# Reviewing a nanobody interface with a DinB family protein

The target is a DinB family protein from Flavobacteriaceae.

Target sequence: MNVDVIKKQIAIHLDGGKAFMPIQNLITEIPYDKLGIRPHNLPYSIYELFYHIIFAQKDILDYSNSKAYSAANWPKDYWPEKQKPNNEEEWEDLKAQFFRDKESLKTFFTSEENALDDVVLNSTEHTIIRQVLLVIEHNAYHTGQLLLLCRLLEIHDN

Starting nanobody sequence: AVQLQASGGGFVQPGGSLRLSCAASGFTVDDAVMGWFRQAPGKEREFVSAIPGFNGGKFYADSVKGRFTISRDNSKNTVYLQMNSLRAEDTATYYCAAGLHIFSKDVEFDYWGQGTQVTVSS

The two are predicted to dock like this:
């Protein structure tokens, strides 16, 4: 199997939807007034999980390729301080950021200039393929939680 | 099995230095959040420092910032806490801890070492 086939498969898995509900299908159908609800004493809302997905995804990318990378405060900065967005504009901006950052991830991870076994900029040991697999795993894990939240809130009937 | 072995504690005068070590087995320290905690007699266990493997960050409680330095040696699977300018209030049992759930909101430190005593007294 050649590198081009592997990189195409990486791009497909970053989009998701090959084994599990893709996150883009969930987030575009959620009513604004349900974003801040924490059902059944769960420790997070849809907004909080989606914010976290975006933050971690961006952090993994910046750790991999940004000369200006400065480590965020773990765990505090990886989660929002508030339970819901301030307004609909913030929610739309957050969704737009998710898609922009996903395209940036795909571009970086599939670039001909980057070998999958290259060590990333801000590490002495972490490879590009390690970072890719981390993003894919993390997004799939939390998409499962998002789907469950949507079902508990009666947004998704399947 | 996951094990954490903390060492390097001792008796030291105010203003002195100690270096604590935490040797890990059963996982790679580079894939975890490694942390140091301390507990003085009659007090709750408190956070001292952490080093997540995933983002290169180093984090410190305000009370130790500028005096303590956390570091990691992946070849020895070991984390260190260099403690300088020690004060009497730094007297405590120091515990090494590891969290393997690095991106969850409910990430807790799942594994704890036995602890090593640090005593700062004139």
């Amino acid at each position: 199997m050649n590198v081009d086939v592997i990189k195409k498969q990486i791009a497909i898995h970053l989009d998701g939807g090959k084994a599990f509900m893709p996150i883009q299908n969930l987030i575009t159908e959620i009513p604004y007034d349900k974003l801040g609800i924490r059902p059944h004493n769960l420790p997070y809302s849809i907004y909080e999980l989606f914010y976290h997905i975006i933050f971690a995804q961006k952090d993994i990318l910046d750790y991999s390729n940004s000369k200006a990378y400065s480590a965020a405060n773990w765990p505090k900065d990886y989660w929002p301080e508030k339970q819901k967005p301030n307004n609909e504009e913030e929610w739309e901006d957050l969704k737009a950021q998710f898609f922009r950052d996903k395209e940036s991830l795909k571009t970086f991870f599939t670039s001909e200039e980057n070998a999958l076994d290259d060590v990333v900029l801000n590490s002495t040991e972490h490879t590009i393929i390690r970072q890719v697999l981390l993003v894919i795993e993390h997004n799939a894990y939390h998409t499962g939680q998002l789907l469950l939240l949507c079902r508990l809130l009666e947004i998704h009937d399947n | 099995a996951v094990q954490l072995q903390a060492s390097g504690g001792g008796f030291v005068q105010p203003g002195g230095s100690l270096r604590l070590s935490c040797a890990a087995s059963g996982f790679t320290v580079d894939d975890a959040v490694m942390g140091w905690f301390r507990q003085a007699p009659g007090k709750e266990r408190e956070f001292v420092s952490a080093i997540p493997g995933f983002n290169g960050g180093k984090f410190y409680a305000d009370s130790v910032k500028g005096r303590f330095t956390i570091s990691r040696d992946n070849s020895k699977n070991t984390v260190y806490l260099q403690m300088n300018s020690l004060r009497a209030e730094d007297t405590a049992t120091y515990y090494c801890a590891a969290g393997l759930h690095i991106f969850s909101k409910d990430v807790e430190f799942d594994y704890w070492g036995q602890g090593t005593q640090v005593t700062v007294s004139s």

All structures and effects on binding described here are computed rather than measured, and may not hold in an experiment.

## CDR2 and the edge of CDR1

The first variant combines D30S in the binder's CDR1 with N55Y in CDR2, and is predicted to bind more weakly than the start. Originally, binder D30 sits near the like charge of target E125, while binder N55 hydrogen bonds to target Y78 and, through its backbone, to target Y69. The variant cannot be placed reliably on the target, so its contacts are unknown, and neither edit can be blamed alone.

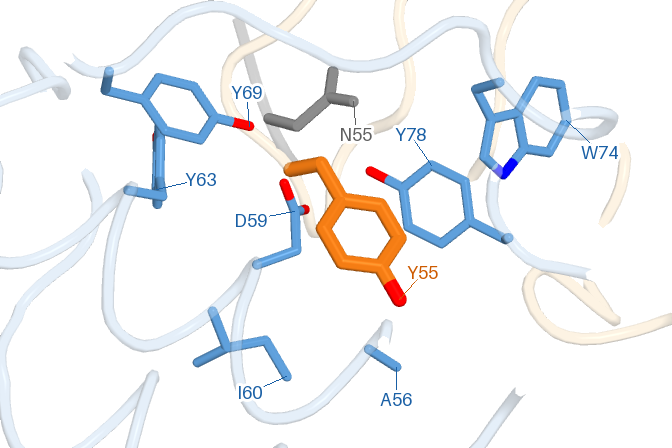
N55Y near target Y63, Y69 and Y78, with the old side chain in gray, the new one in orange and target residues in blue. The close-ups each come from a single predicted structure, whose polar contacts are dashed; the discussion ignores those that don't recur across predictions.

N55L, made alone, also weakens predicted binding. Leucine is close to asparagine in size, but its side chain cannot hydrogen bond, which suggests that the polar link to target Y78 matters. The modelled complex is too uncertain to confirm this.

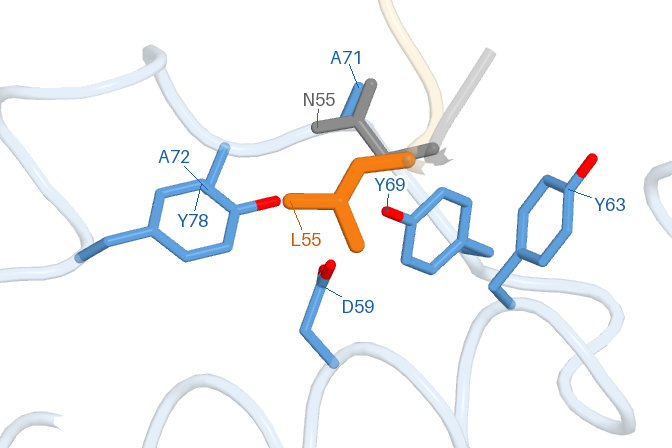
N55L laid onto the earlier design's pose, near target Y69, A72 and Y78.

With G53L, also in CDR2, the nanobody is predicted to bind more weakly, leaving the start as the current lead. The glycine only grazes target Y63 and H126, and no dependable pose emerges for leucine. The loop may need glycine's small size or its backbone freedom.

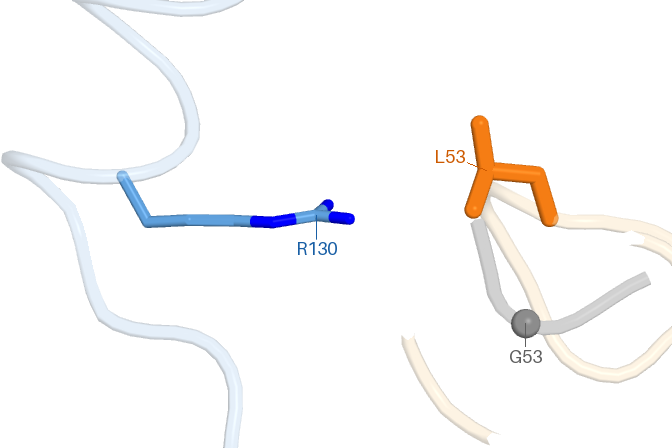
G53L laid onto the earlier design's pose, beside target R130.

## The loops around target A71 to W74

G99A in CDR3 is predicted to bind more tightly. Glycine has no consistent contact, whereas alanine rests against target W74, and binder I102 now packs against that residue too. The variant gives up the salt bridge from binder D31 to target R130 and the contact of binder F59 with target W74. The added methyl group plausibly fills space beside the tryptophan and steadies the loop enough to outweigh those losses. This variant becomes the current lead.

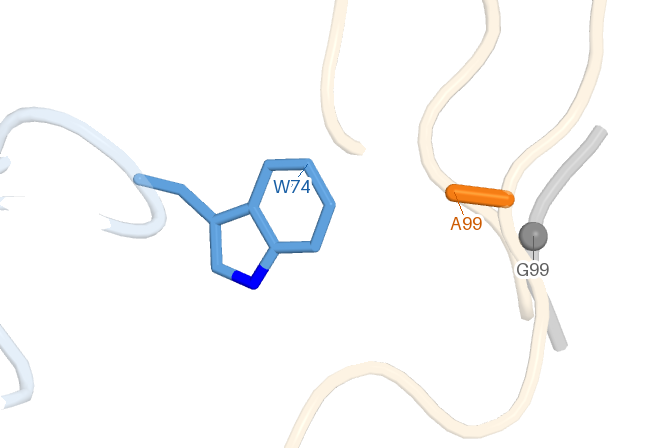
G99A beside target W74.

Adding G57Q in CDR2 makes predicted binding far weaker. The glycine lies at the fringe of target A71, and the glutamine variant has no trustworthy placement. A long side chain may be hard to accommodate in this part of the loop.

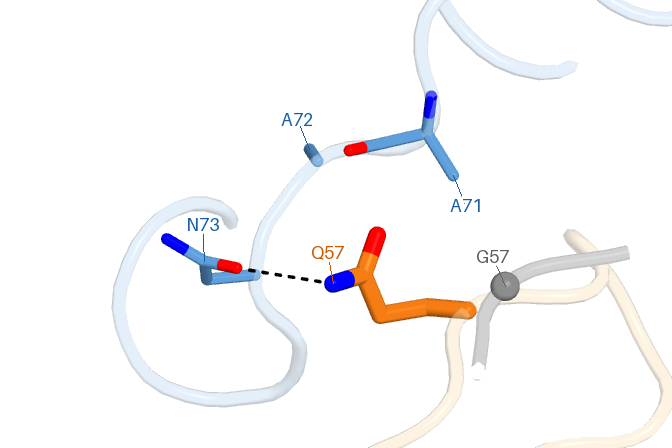
G57Q near target A71, A72 and N73.

## CDR1 beside target H126

D30S, this time alone, leaves predicted binding about the same and is not kept. In the current lead, the aspartate touches and hydrogen bonds to target H126 but lies near negatively charged target E125. Serine hydrogen bonds to that glutamate and uses its backbone to bond to the histidine. Binder D31 also gains links to target H126 and R130, yet these favorable-looking changes bring no net benefit.

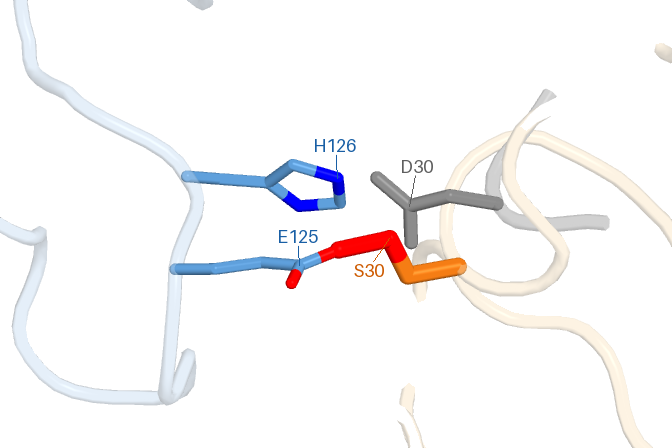
D30S with target E125 and H126.

## CDR3 near target Y141 and CDR2 near target A71

The CDR3 edit H101D is predicted to bind far more tightly, and joins G99A in the current lead. Histidine has no stable contact and aspartate only brushes target Y141, so direct contacts do not explain the size of the gain. Nearby, binder F103 trades target H52 and Y78 for target E137 and Y141, and binder F109 leaves target W74. The benefit may therefore come from a change in how the loop sits.

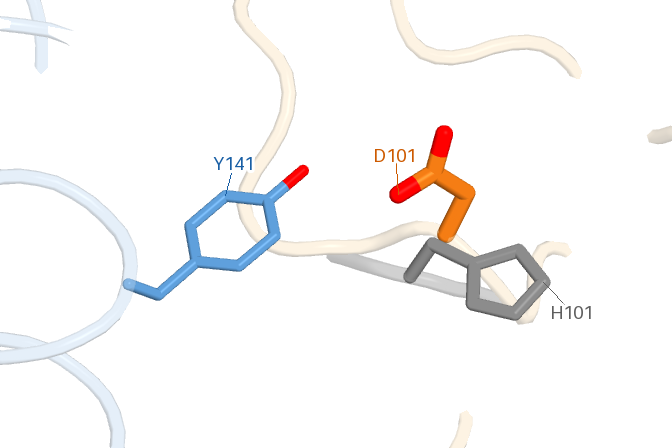
H101D beside target Y141.

G57V gives a variant predicted to bind far more weakly than this new lead. Valine makes fuller contact with target A71 than glycine does, and binder N55 and F59 add contacts, although binder F103 loses target E137. As with glutamine, the likely problem is a bulky residue where the loop prefers glycine, a cost that extra contacts need not repay.

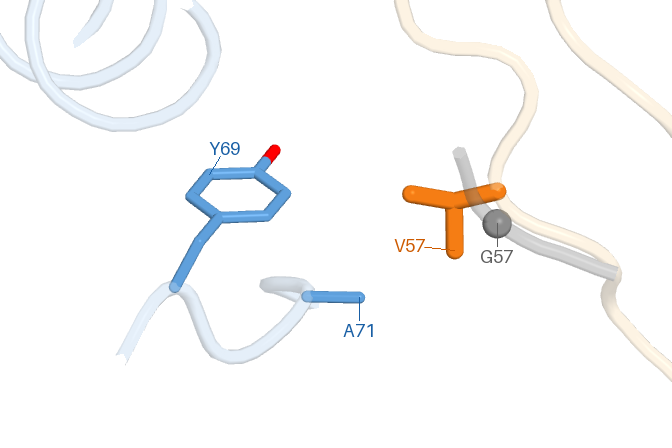
G57V near target Y69 and A71.

## CDR3 at target P43, E48 and W79

Predicted binding weakens with K105F. The binder's lysine forms a salt bridge with target E48, hydrogen bonds to the backbone of target P43, and lies along target P43, Y44 and W79. Phenylalanine retains contact with the proline and tryptophan but makes neither polar interaction. Removing the positive charge near target R38 apparently does not compensate.

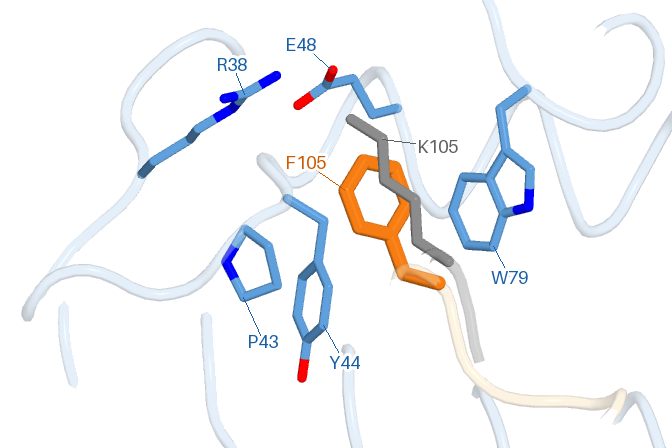
K105F among target R38, P43, Y44, E48 and W79.

K105V is likewise predicted to bind more weakly, so lysine stays. Valine also keeps target P43 and W79 while losing the salt bridge, the hydrogen bond and the contact with target Y44. That both a small and a large hydrophobic residue fall short points to lysine's charged tip as the valuable feature.

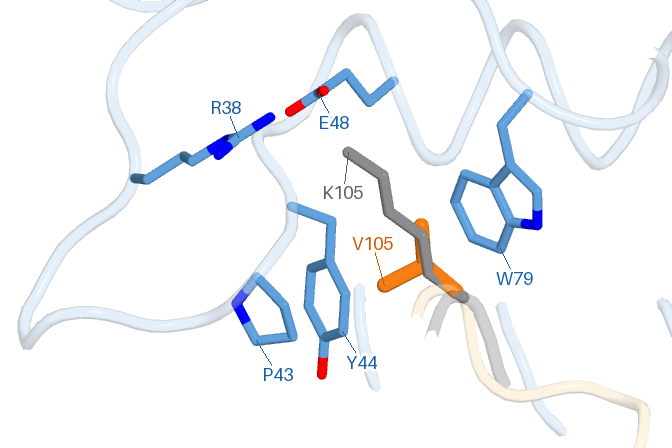
K105V among target R38, P43, Y44, E48 and W79.

## CDR1 near target R130 and CDR2 near target N73

D30S, now in the lead carrying H101D, is predicted to bind far more weakly. In this background binder D30 forms a salt bridge with target R130, which it lacked when the same edit was neutral. Serine hydrogen bonds to target E125 and H126 but cannot replace that charge pair, and binder F103 loses target L134, E137 and Y141. The cost of an edit seems to depend on the job the residue holds in each design.

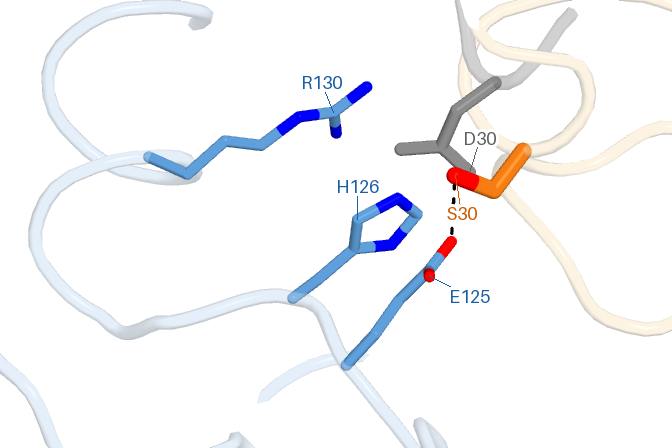
D30S with target E125, H126 and R130.

Together, G57A and F59Y in CDR2 make no appreciable difference to predicted binding, and neither is carried forward. Alanine, like glycine, only skims target A71. Tyrosine preserves the contact with target N73 and adds a hydrogen bond to the backbone of target A72. Alanine may be small enough to be tolerated, or the two edits may offset each other.

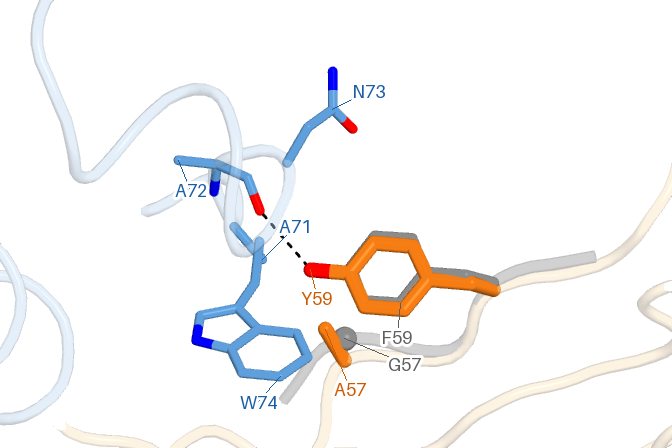
G57A and F59Y beside target A71, A72, N73 and W74.

The D30Q variant is predicted to bind more weakly. Glutamine still lies against target H126, but loses aspartate's hydrogen bond to it and the salt bridge with target R130. This fits a preference for negative charge at this position in the current lead.

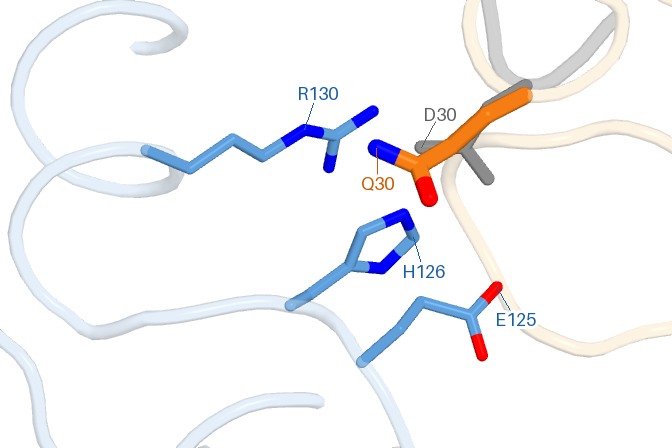
D30Q with target E125, H126 and R130.

## The loops at target W74 and the S123 to R130 stretch

I102P in CDR3 lowers predicted affinity. Proline keeps both the packing and the backbone hydrogen bond that isoleucine makes with target W74. However, neighboring binder F103 shifts away from target L134, E137 and Y141 and back to target H52. Proline's rigid ring may disturb the loop arrangement that accompanies H101D.

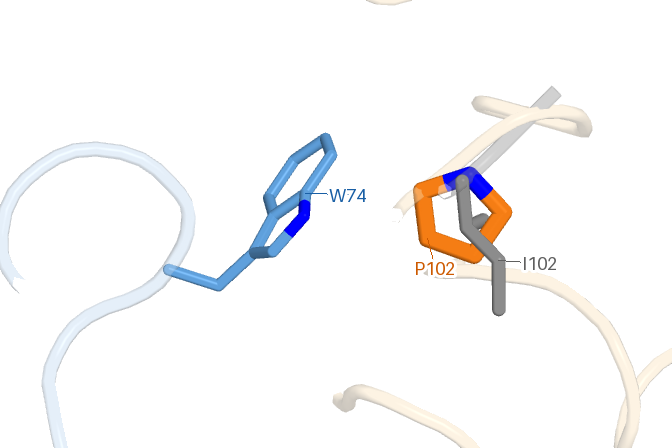
I102P beside target W74.

With F54L in CDR2, the nanobody is expected to bind more weakly. Phenylalanine nestles against target W74 and Y78, whereas leucine loses both and makes a backbone hydrogen bond to target R130. Binder P52, G53 and N55 pick up contacts, but these seem a poor exchange for an aromatic ring among aromatic neighbors.

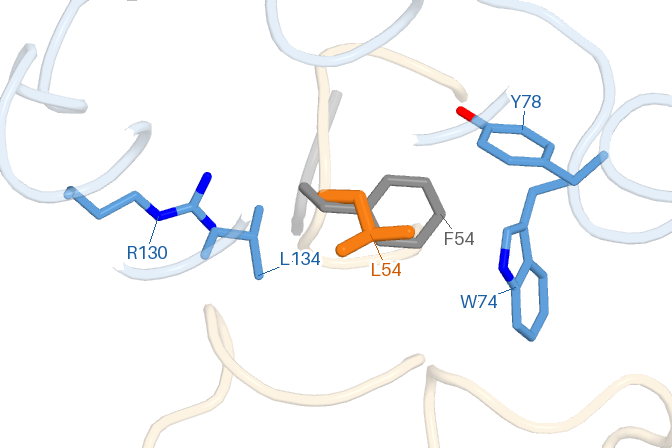
F54L among target W74, Y78, R130 and L134.

Pairing D30E in CDR1 with G56Y in CDR2 yields weaker predicted binding. Glutamate keeps a hydrogen bond to target H126, but loses the salt bridge with target R130 and sits near the like charge of target E125. Tyrosine reaches target S123 and hydrogen bonds to target T124, where glycine only lightly met target Y63 and A71. Side-chain length may matter as well as charge at binder position 30, though the two edits cannot be separated.

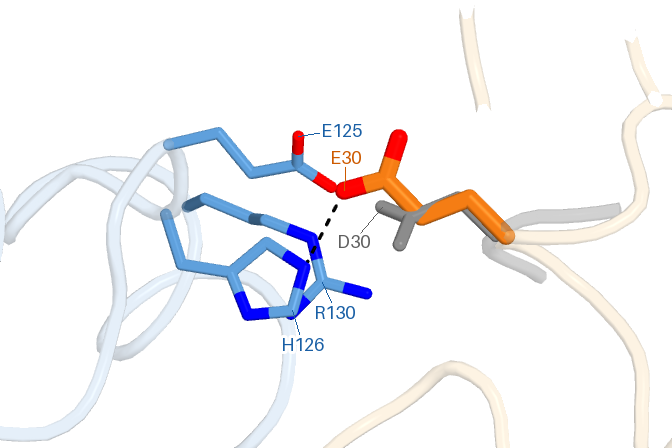
D30E with target E125, H126 and R130.

## CDR3 between target W74 and H142

F103V and V107G, both in CDR3, are together predicted to bind more tightly, and both are kept. Binder F103 spans target L134, E137, H138 and Y141, while the smaller valine settles against target Y141 and H142. Glycine at binder position 107 gives up valine's packing against target W74. Binder F109 regains contact with that tryptophan, although binder I102 stops packing against it. Smaller side chains may let the loop seat better, but neither edit can be credited alone.

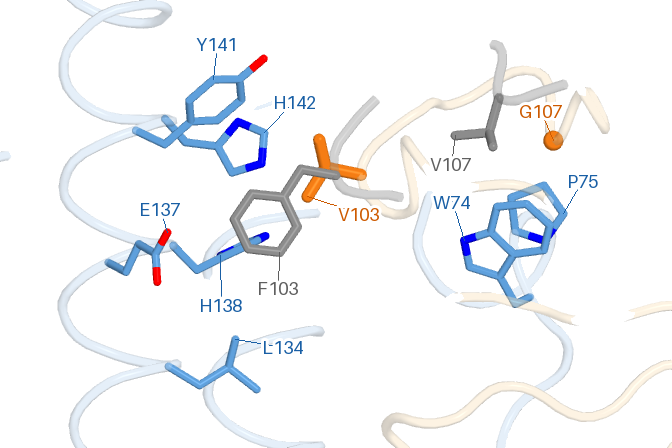
F103V and V107G with target W74, P75, H138, Y141 and H142.

## The interface as a whole

The best design carries G99A, H101D, F103V and V107G. It is predicted to bind far more tightly than the start, and its interface is modelled with confidence.

Final nanobody sequence: AVQLQASGGGFVQPGGSLRLSCAASGFTVDDAVMGWFRQAPGKEREFVSAIPGFNGGKFYADSVKGRFTISRDNSKNTVYLQMNSLRAEDTATYYCAAALDIVSKDGEFDYWGQGTQVTVSS

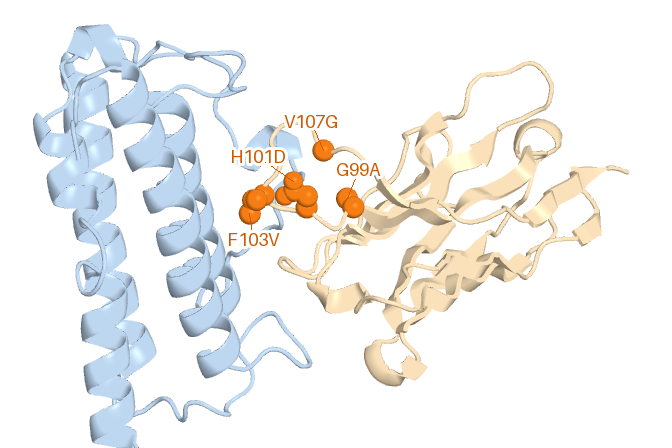
The final complex, with the target in pale blue, the binder in pale orange and side chains that differ from the start as orange spheres.

The predictions favor a binder that surrounds target W74 with nonpolar side chains, here V33, F54, A99 and F109, backed by a hydrogen bond from the backbone of binder I102. Phenylalanine is preferred to leucine at binder position 54, and alanine to glycine at 99. Elsewhere in CDR3, they favor aspartate at 101, probably for an indirect reason, and valine at 103 paired with glycine at 107.

Around this core, they favor specific polar partners: binder D30 for target H126 and R130, binder N55 for target Y78, and binder K105 for target E48 and the backbone of target P43. Binder F59 along target A71 to N73 and framework N74 against target E125 complete the modelled interface.

The predictions argue against bulky residues at binder G53 and G57, proline at 102, hydrophobic replacements at 55 and 105, and replacing D30 once it pairs with target R130. Added contacts alone are a poor guide to tighter predicted binding, so each edit is best judged in the design that will carry it.